The target is the cytotoxic translational repressor of a bacterial toxin-antitoxin stability system.

Target sequence: MYRIAWTRKAQKQLLAIAHAHRKPIVDAVEGLAQWPGCQNVRNLVNRDGYRLRVGRYRVLFTVHEGECHIIQVEEVKKRDERTY

Starting minibinder sequence: MNIEEAMKRVRSFSGAVRFMDEIIEELERRGVEISDEDLEFMSKIVEDFVETGNPKKIIEEMMKVYLKN

The two are predicted to dock like this:
């Protein structure tokens, strides 16, 4: 049972995405509360954290297991390639 | 839309985003063309949610856009 937290950077990035595309991203991120039983997740290469794939978007997040179990959404990015 | 349920939902950033997008979708369904200024206003309200932590304020400010249309 993880709580979802968003960095201000991730918040600004999500809000810059057109409203029609935000719902599947938010739905997928909220599904991370079931960590580690999540689909469409890969470890980041040579750094701490993970990425969640949502269509053409990638959600970068970290997992914190102190007194609270927190998934912190660090960034929401569009894939940097031609995707037409 | 039940205001009491909306207040429970907008206690998180994700819930606030969902509430904003439902307003946008409803206005579009009614044929309203929402100005860029109003879209930016609503996004700013959601962005500031973390600082205020006040779901009632979020709902009140969003409803200003909804009710004027």
């Amino acid at each position: 049972m993880y709580r979802i937290a968003w960095t201000r950077k991730a918040q600004k990035q999500l809000l810059a995405i057109a409203h029609a595309h935000r719902k599947p991203i938010v739905d997928a991120v909220e599904g991370l509360a079931q960590w580690p039983g999540c689909q469409n997740v890969r470890n980041l290469v040579n750094r701490d954290g993970y990425r969640l794939r949502v269509g053409r978007y990638r959600v970068l997040f970290t997992v914190h297991e102190g007194e609270c179990h927190i998934i912190q959404v660090e960034e929401v990015k569009k894939r940097d390639e031609r995707t037409y | 839309m039940n205001i009491e349920e909306a207040m429970k939902r907008v206690r998180s950033f994700s819930g606030a985003v969902r509430f904003m997008d439902e307003i946008i979708e409803e206005l579009e369904r009614r044929g309203v063309e929402i100005s860029d200024e109003d879209l930016e206003f609503m996004s700013k309200i959601v962005e500031d949610f973390v600082e205020t932590g006040n779901p009632k304020k979020i709902i009140e400010e969003m409803m200003k856009v909804y009710l004027k249309n």

All structures and changes in binding described here are computed predictions, and none has been measured.

## Variant 1: R18K, D21A, E47A

The predicted binding outcome for R18K, D21A and E47A, set against the starting sequence, is a loss. On binder helix 2, Arg18 forms salt bridges with target Asp27 and Glu30, and lysine keeps only the one to Glu30. The alanines remove the bridges from binder Asp21 to target Arg22 and from binder Glu47 to target Lys12, while binder Glu28 loses its hydrogen bond to target His19. Some new packing appears, but apparently too little to replace these polar contacts. No single mutation can be blamed, and the starting sequence remains the parent.

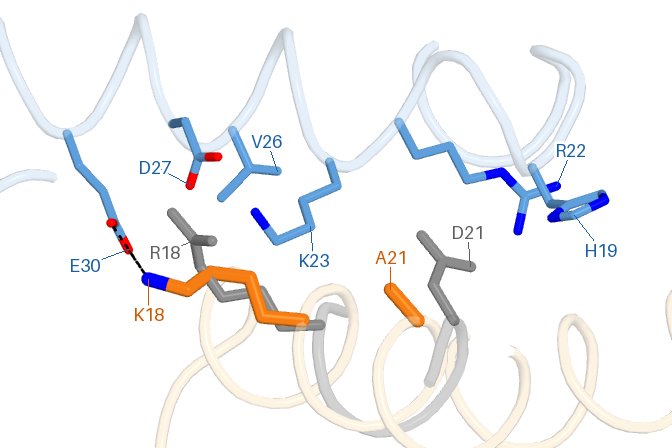
R18K and D21A near target Arg22, Lys23, Asp27 and Glu30, with old side chains in gray, new ones in orange and target residues in blue. The close-ups each come from a single predicted structure, whose polar contacts are dashed; a bond that most other predictions lack is treated as absent in the text.

## Variant 2: S14M, S43K, V46I

The modelled interaction made by the S14M, S43K and V46I variant gains strength over the parent sequence. Binder Met14 gives up serine's hydrogen bond to target Trp6 but spreads across target Ile4, Trp6, Val26 and Glu30. On helix 3, where binder Ser43 only grazes target Leu15, lysine lies against that residue and hydrogen-bonds to its backbone, despite the like charge of target Arg22 nearby. Binder Ile46 meets the same leucine as valine does. The contributions cannot be separated here, and all three mutations are carried forward.

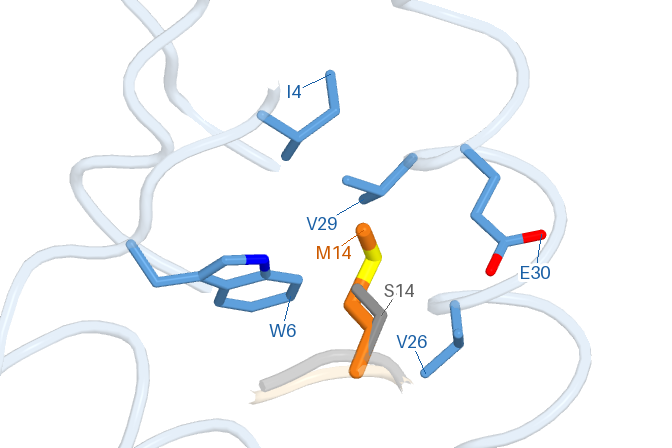
S14M beside target Ile4, Trp6, Val26, Val29 and Glu30.

## Variant 3: F13H

Carrying F13H, the binder is predicted to form a far weaker interaction than the parent sequence does. Phe13, on binder helix 2, nestles among target Trp6, Gln11, Leu14 and Leu15, whereas histidine retains only Gln11. Binder Glu47 also loses its contacts with target Lys12 and Leu15. A smaller, polar ring is probably a poor partner for this largely hydrophobic patch.

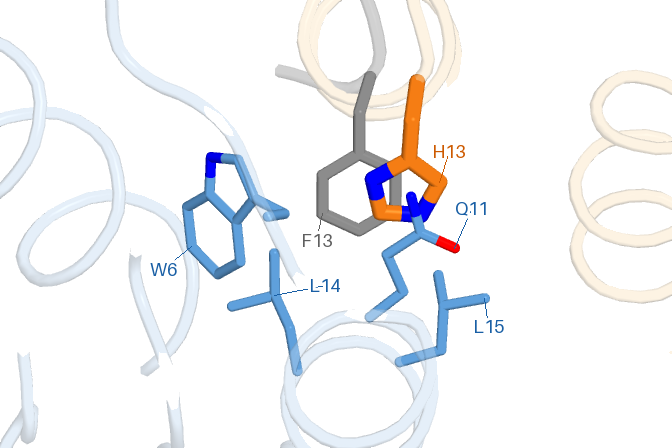
F13H with target Trp6, Gln11, Leu14 and Leu15.

## Variant 4: V17E

The mutation is V17E, and the expected hold on the target is far looser. Binder Val17 sits a helical turn from Phe13 and rests against target Leu14. The glutamate variant cannot be placed reliably on the target, so its contacts are unknown. A likely difficulty is that a longer, charged side chain must occupy a snug nonpolar site.

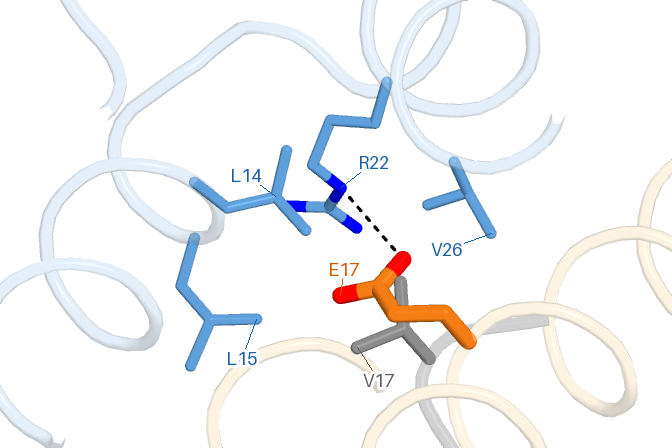
V17E near target Leu14, Leu15, Arg22 and Val26.

## Variant 5: P55S

Checked in silico, P55S looks like an upgrade on the parent sequence. Position 55 lies in binder helix 4, where neither proline nor serine makes a lasting contact with the target. The interface therefore offers no explanation, although an effect on the binder's own backbone is possible. Ser55 joins the parent sequence.

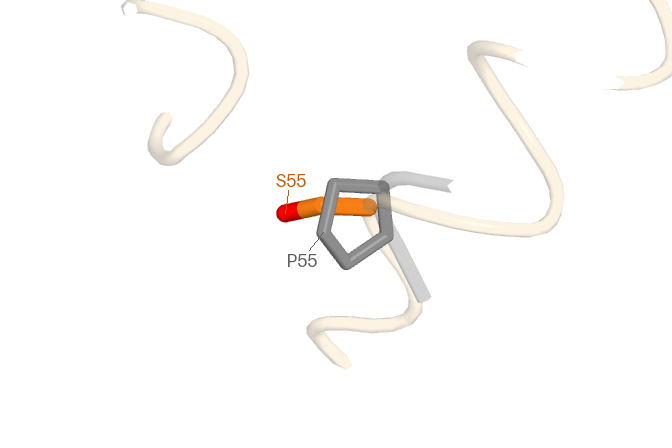
P55S, with no target residue near enough to be drawn.

## Variant 6: F13M

In the F13M variant, predicted recognition of the target is poorer than in the parent sequence. Methionine keeps the contact with target Trp6 but lets go of Gln11, Leu14 and Leu15, and new packing between binder Glu25 and target His19 does not make up the difference. Taken with F13H, this suggests that a hydrophobic side chain limits the damage, but that covering the patch takes the breadth of the phenyl ring.

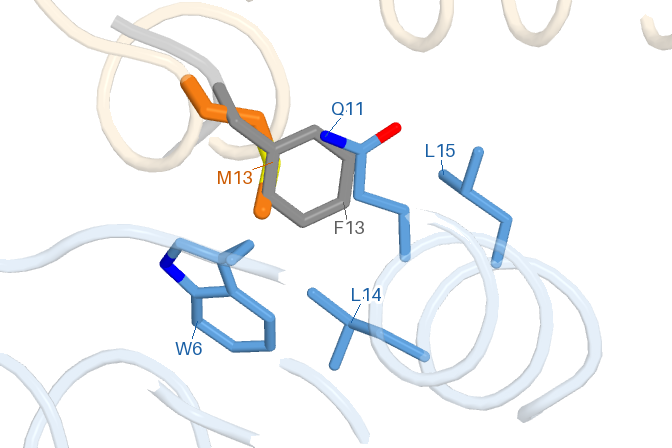
F13M among target Trp6, Gln11, Leu14 and Leu15.

## Variant 7: E47Y

For E47Y, the computed binding outcome relative to the parent sequence is a gain. In the current parent, Glu47 on binder helix 3 lies against target Leu15. Tyrosine keeps that contact and extends to target Arg8 and Lys12. These basic residues have long aliphatic stems, which plausibly make a good bed for an aromatic ring. Tyr47 is carried forward.

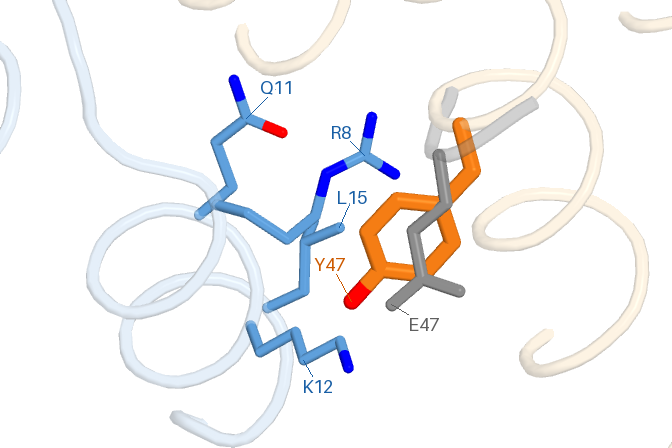
E47Y alongside target Arg8, Gln11, Lys12 and Leu15.

## Variant 8: M7L, R29N, K68R

The interaction made by the M7L, R29N and K68R variant is predicted to lose strength against the parent sequence. These positions lie in binder helices 1, 2 and 4, respectively, and none consistently touches the target before or after mutation. The contacts neither explain the loss nor show which mutation is responsible.

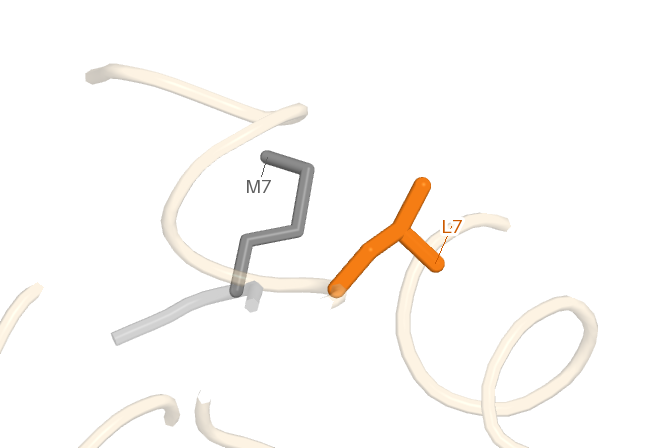
M7L, with no target residue close enough to appear.

## Variant 9: Y47L

Carrying Y47L, the binder forms a modelled interaction weaker than that of the parent sequence. Leucine still reaches target Arg8, Lys12 and Leu15, and even adds a backbone hydrogen bond with Arg8, but neighbouring binder Ile46 comes away from target Leu15. Touching the same residues need not mean fitting them equally well, and the flat tyrosine ring may seat this stretch of helix better.

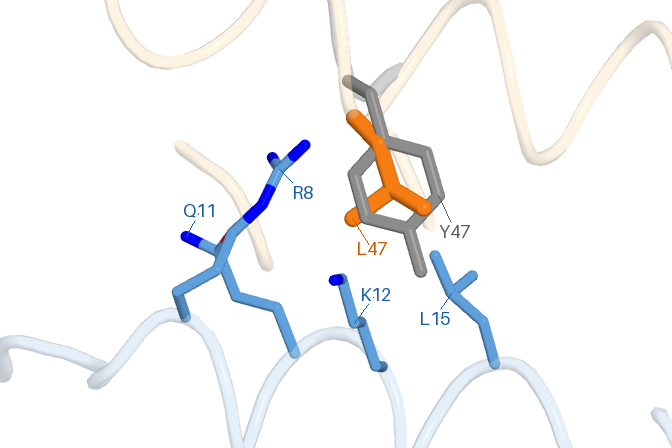
Y47L next to target Arg8, Gln11, Lys12 and Leu15.

## Variant 10: I34V

With I34V, the predicted hold on the target is neither appreciably tighter nor looser. Residue 34 lies in a binder loop and has no persistent target contact in either form, so trimming it by one carbon plausibly matters little. The parent sequence keeps Ile34.

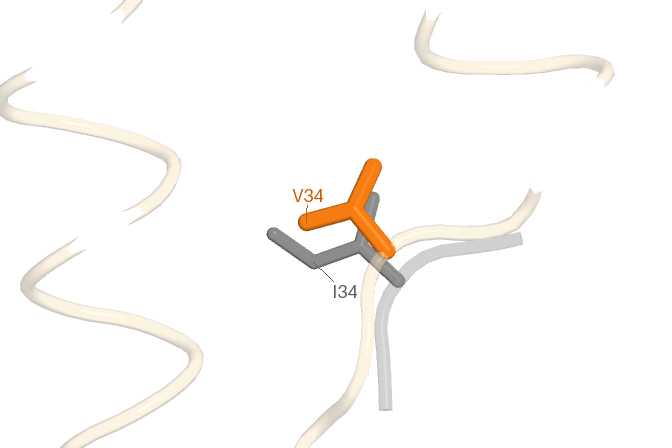
I34V, with no target residue within drawing range.

## Variant 11: R18F, E25L, E28W

Checked computationally, the combination of R18F, E25L and E28W looks like a major downgrade. Binder Phe18 merely brushes target Lys23, giving up arginine's salt bridges to target Asp27 and Glu30 and its packing against Val26. Binder Leu25 loses glutamate's glancing contacts with target His19 and Lys23, and binder Trp28 loses the hydrogen bond to that histidine. The individual costs are unknown, but this polar part of the target seems to offer little purchase to these hydrophobic replacements.

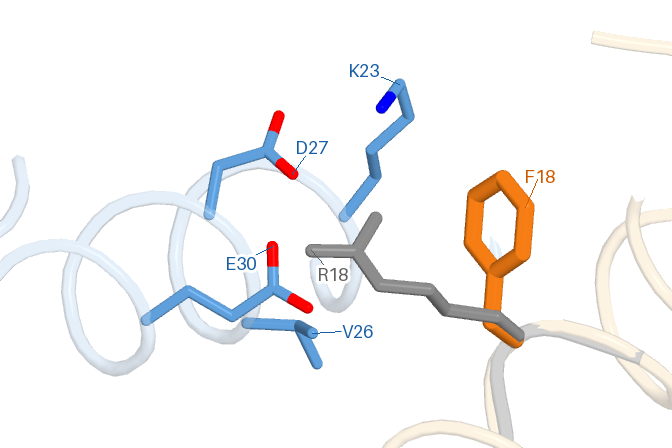
R18F near target Lys23, Val26, Asp27 and Glu30.

## Variant 12: F19V

In the F19V variant, recognition of the target is expected to be far poorer than in the parent sequence. Neither residue at binder position 19 steadily engages the target, so direct contacts do not account for this. Phe19 does belong to helix 2, which carries much of the interface, and its bulk may help support that helix within the binder's fold.

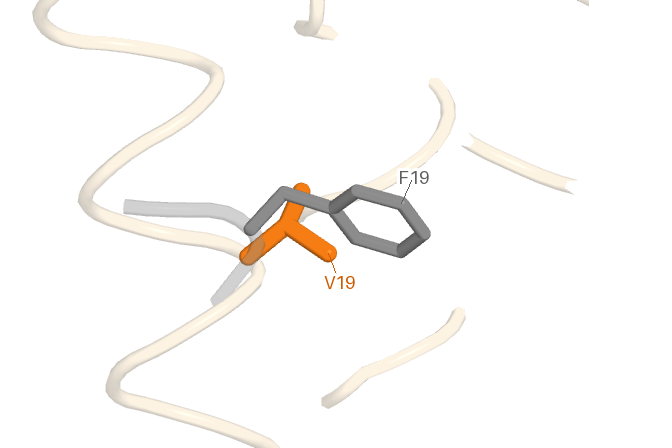
F19V, with no target residue near enough to show.

## Variant 13: V17M

The predicted binding outcome for V17M, compared with the parent sequence, is a large loss. Methionine keeps valine's contact with target Leu14 and reaches on to Leu15 and Arg22. Meanwhile, binder Phe13 loses target Leu15, and binder Met14 loses a contact it makes in the parent with target Val29. The longer side chain appears to crowd its neighbours, which together with V17E argues for a compact residue here.

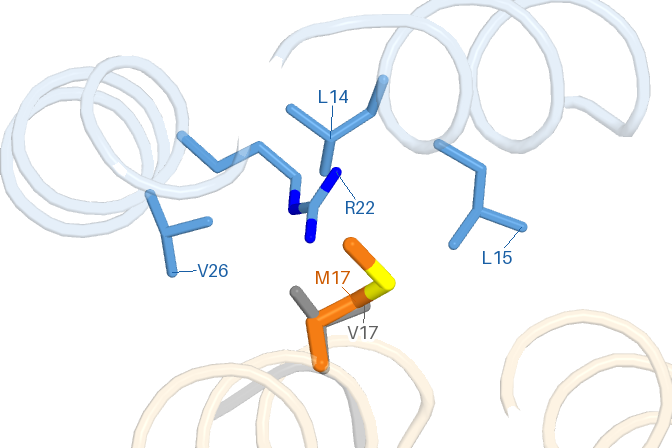
V17M with target Leu14, Leu15, Arg22 and Val26.

## Variant 14: F13K, K43Y, E51Y

The computed interaction made by the F13K, K43Y and E51Y variant loses a great deal of strength against the parent sequence. No dependable bound arrangement emerges, so we can only say what is put at risk: the hydrophobic packing of binder Phe13, the hydrogen bond from binder Lys43 to the backbone of target Leu15, and the salt bridge from binder Glu51 to target Arg8. Earlier results at position 13 make F13K a suspect, but it is not tested alone.

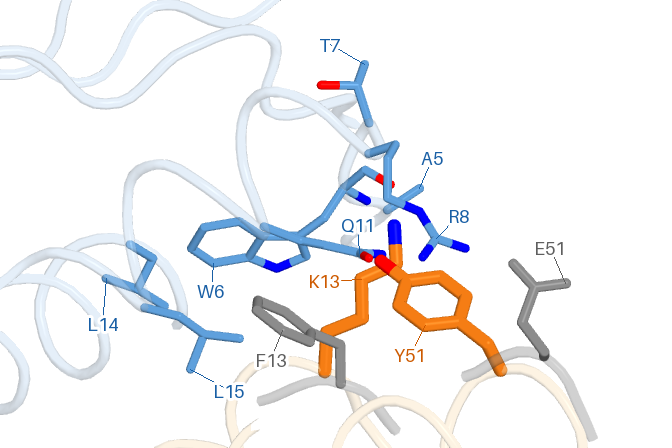
F13K and E51Y, laid onto the parent's pose, near target Trp6, Arg8, Gln11, Leu14 and Leu15.

## Variant 15: M62L

Carrying M62L, the binder is expected to interact more weakly than the parent sequence does. Position 62, in binder helix 4, has no stable target contact with either side chain. The interface leaves this loss unexplained, though altered packing within the binder is one possibility.

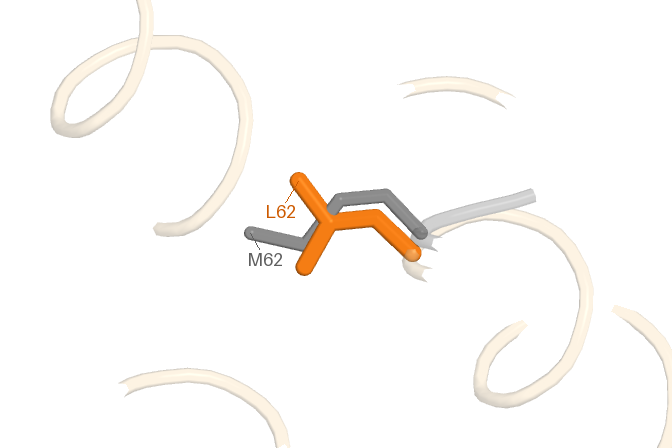
M62L, with no target residue close enough to be included.

## Variant 16: M14S

The mutation is M14S, and the modelled hold on the target stays about the same. Going back to serine sacrifices packing against target Ile4, Val26 and Val29, but restores the hydrogen bond to Trp6 and keeps the contact with Glu30. The two arrangements seem to be a fair trade, which suggests that the gain in variant 2 may owe more to S43K, V46I or both. Met14 stays in the parent sequence.

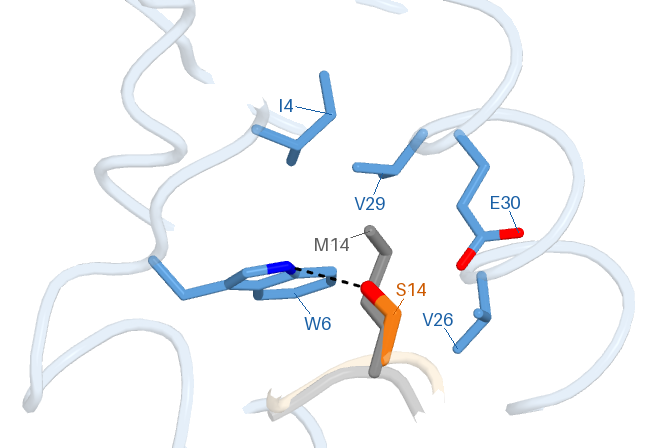
M14S beside target Ile4, Trp6, Val26, Val29 and Glu30.

## Variant 17: V50K

Checked in silico, V50K looks like a downgrade from the parent sequence. Val50, on binder helix 3, only skims target Gln11, whereas lysine brings a positive charge close to target Arg8. Binder Tyr47 gains a backbone hydrogen bond with that arginine, but binder Phe13 loses target Leu15. Charge repulsion and disturbed packing are both plausible causes, and Val50 is retained.

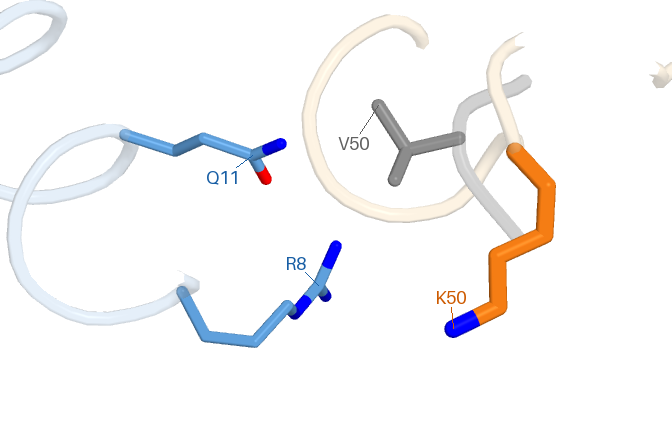
V50K near target Arg8 and Gln11.

## The resulting design

The best design is variant 7, which carries S14M, S43K, V46I, E47Y and P55S. It is predicted to bind far better than the starting sequence, and its interface is modelled with confidence.

Final sequence: MNIEEAMKRVRSFMGAVRFMDEIIEELERRGVEISDEDLEFMKKIIYDFVETGNSKKIIEEMMKVYLKN

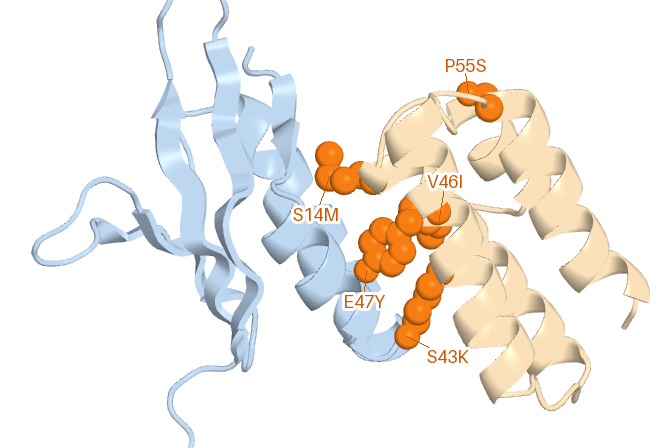
The whole final complex, with the target in pale blue, the binder in pale orange and side chains that differ from the start as orange spheres.

## What this target wants from a binder

The predictions favor a hydrophobic centre on binder helix 2, with phenylalanine at 13 covering target Trp6, Gln11, Leu14 and Leu15, and a compact valine at 17 against Leu14. Position 14 accepts either methionine's packing or serine's hydrogen bond. On helix 3, they favor tyrosine at 47 along target Arg8, Lys12 and Leu15, with binder Lys43 and Ile46, introduced together, also gathered around that leucine.

Around this centre, the favored designs keep complementary polar partners: binder Arg18 for target Asp27 and Glu30, binder Asp21 for target Arg22, binder Glu28 for target His19, and binder Glu51 for target Arg8. The evidence for these comes only from combined mutations.

The predictions discourage replacing binder Phe13, lengthening or charging residue 17, stripping away the polar partners, and placing a positive charge at 50 beside target Arg8. They also favor Phe19, Ser55 and Met62 in the binder, so a position without steady target contact should not be assumed free to change.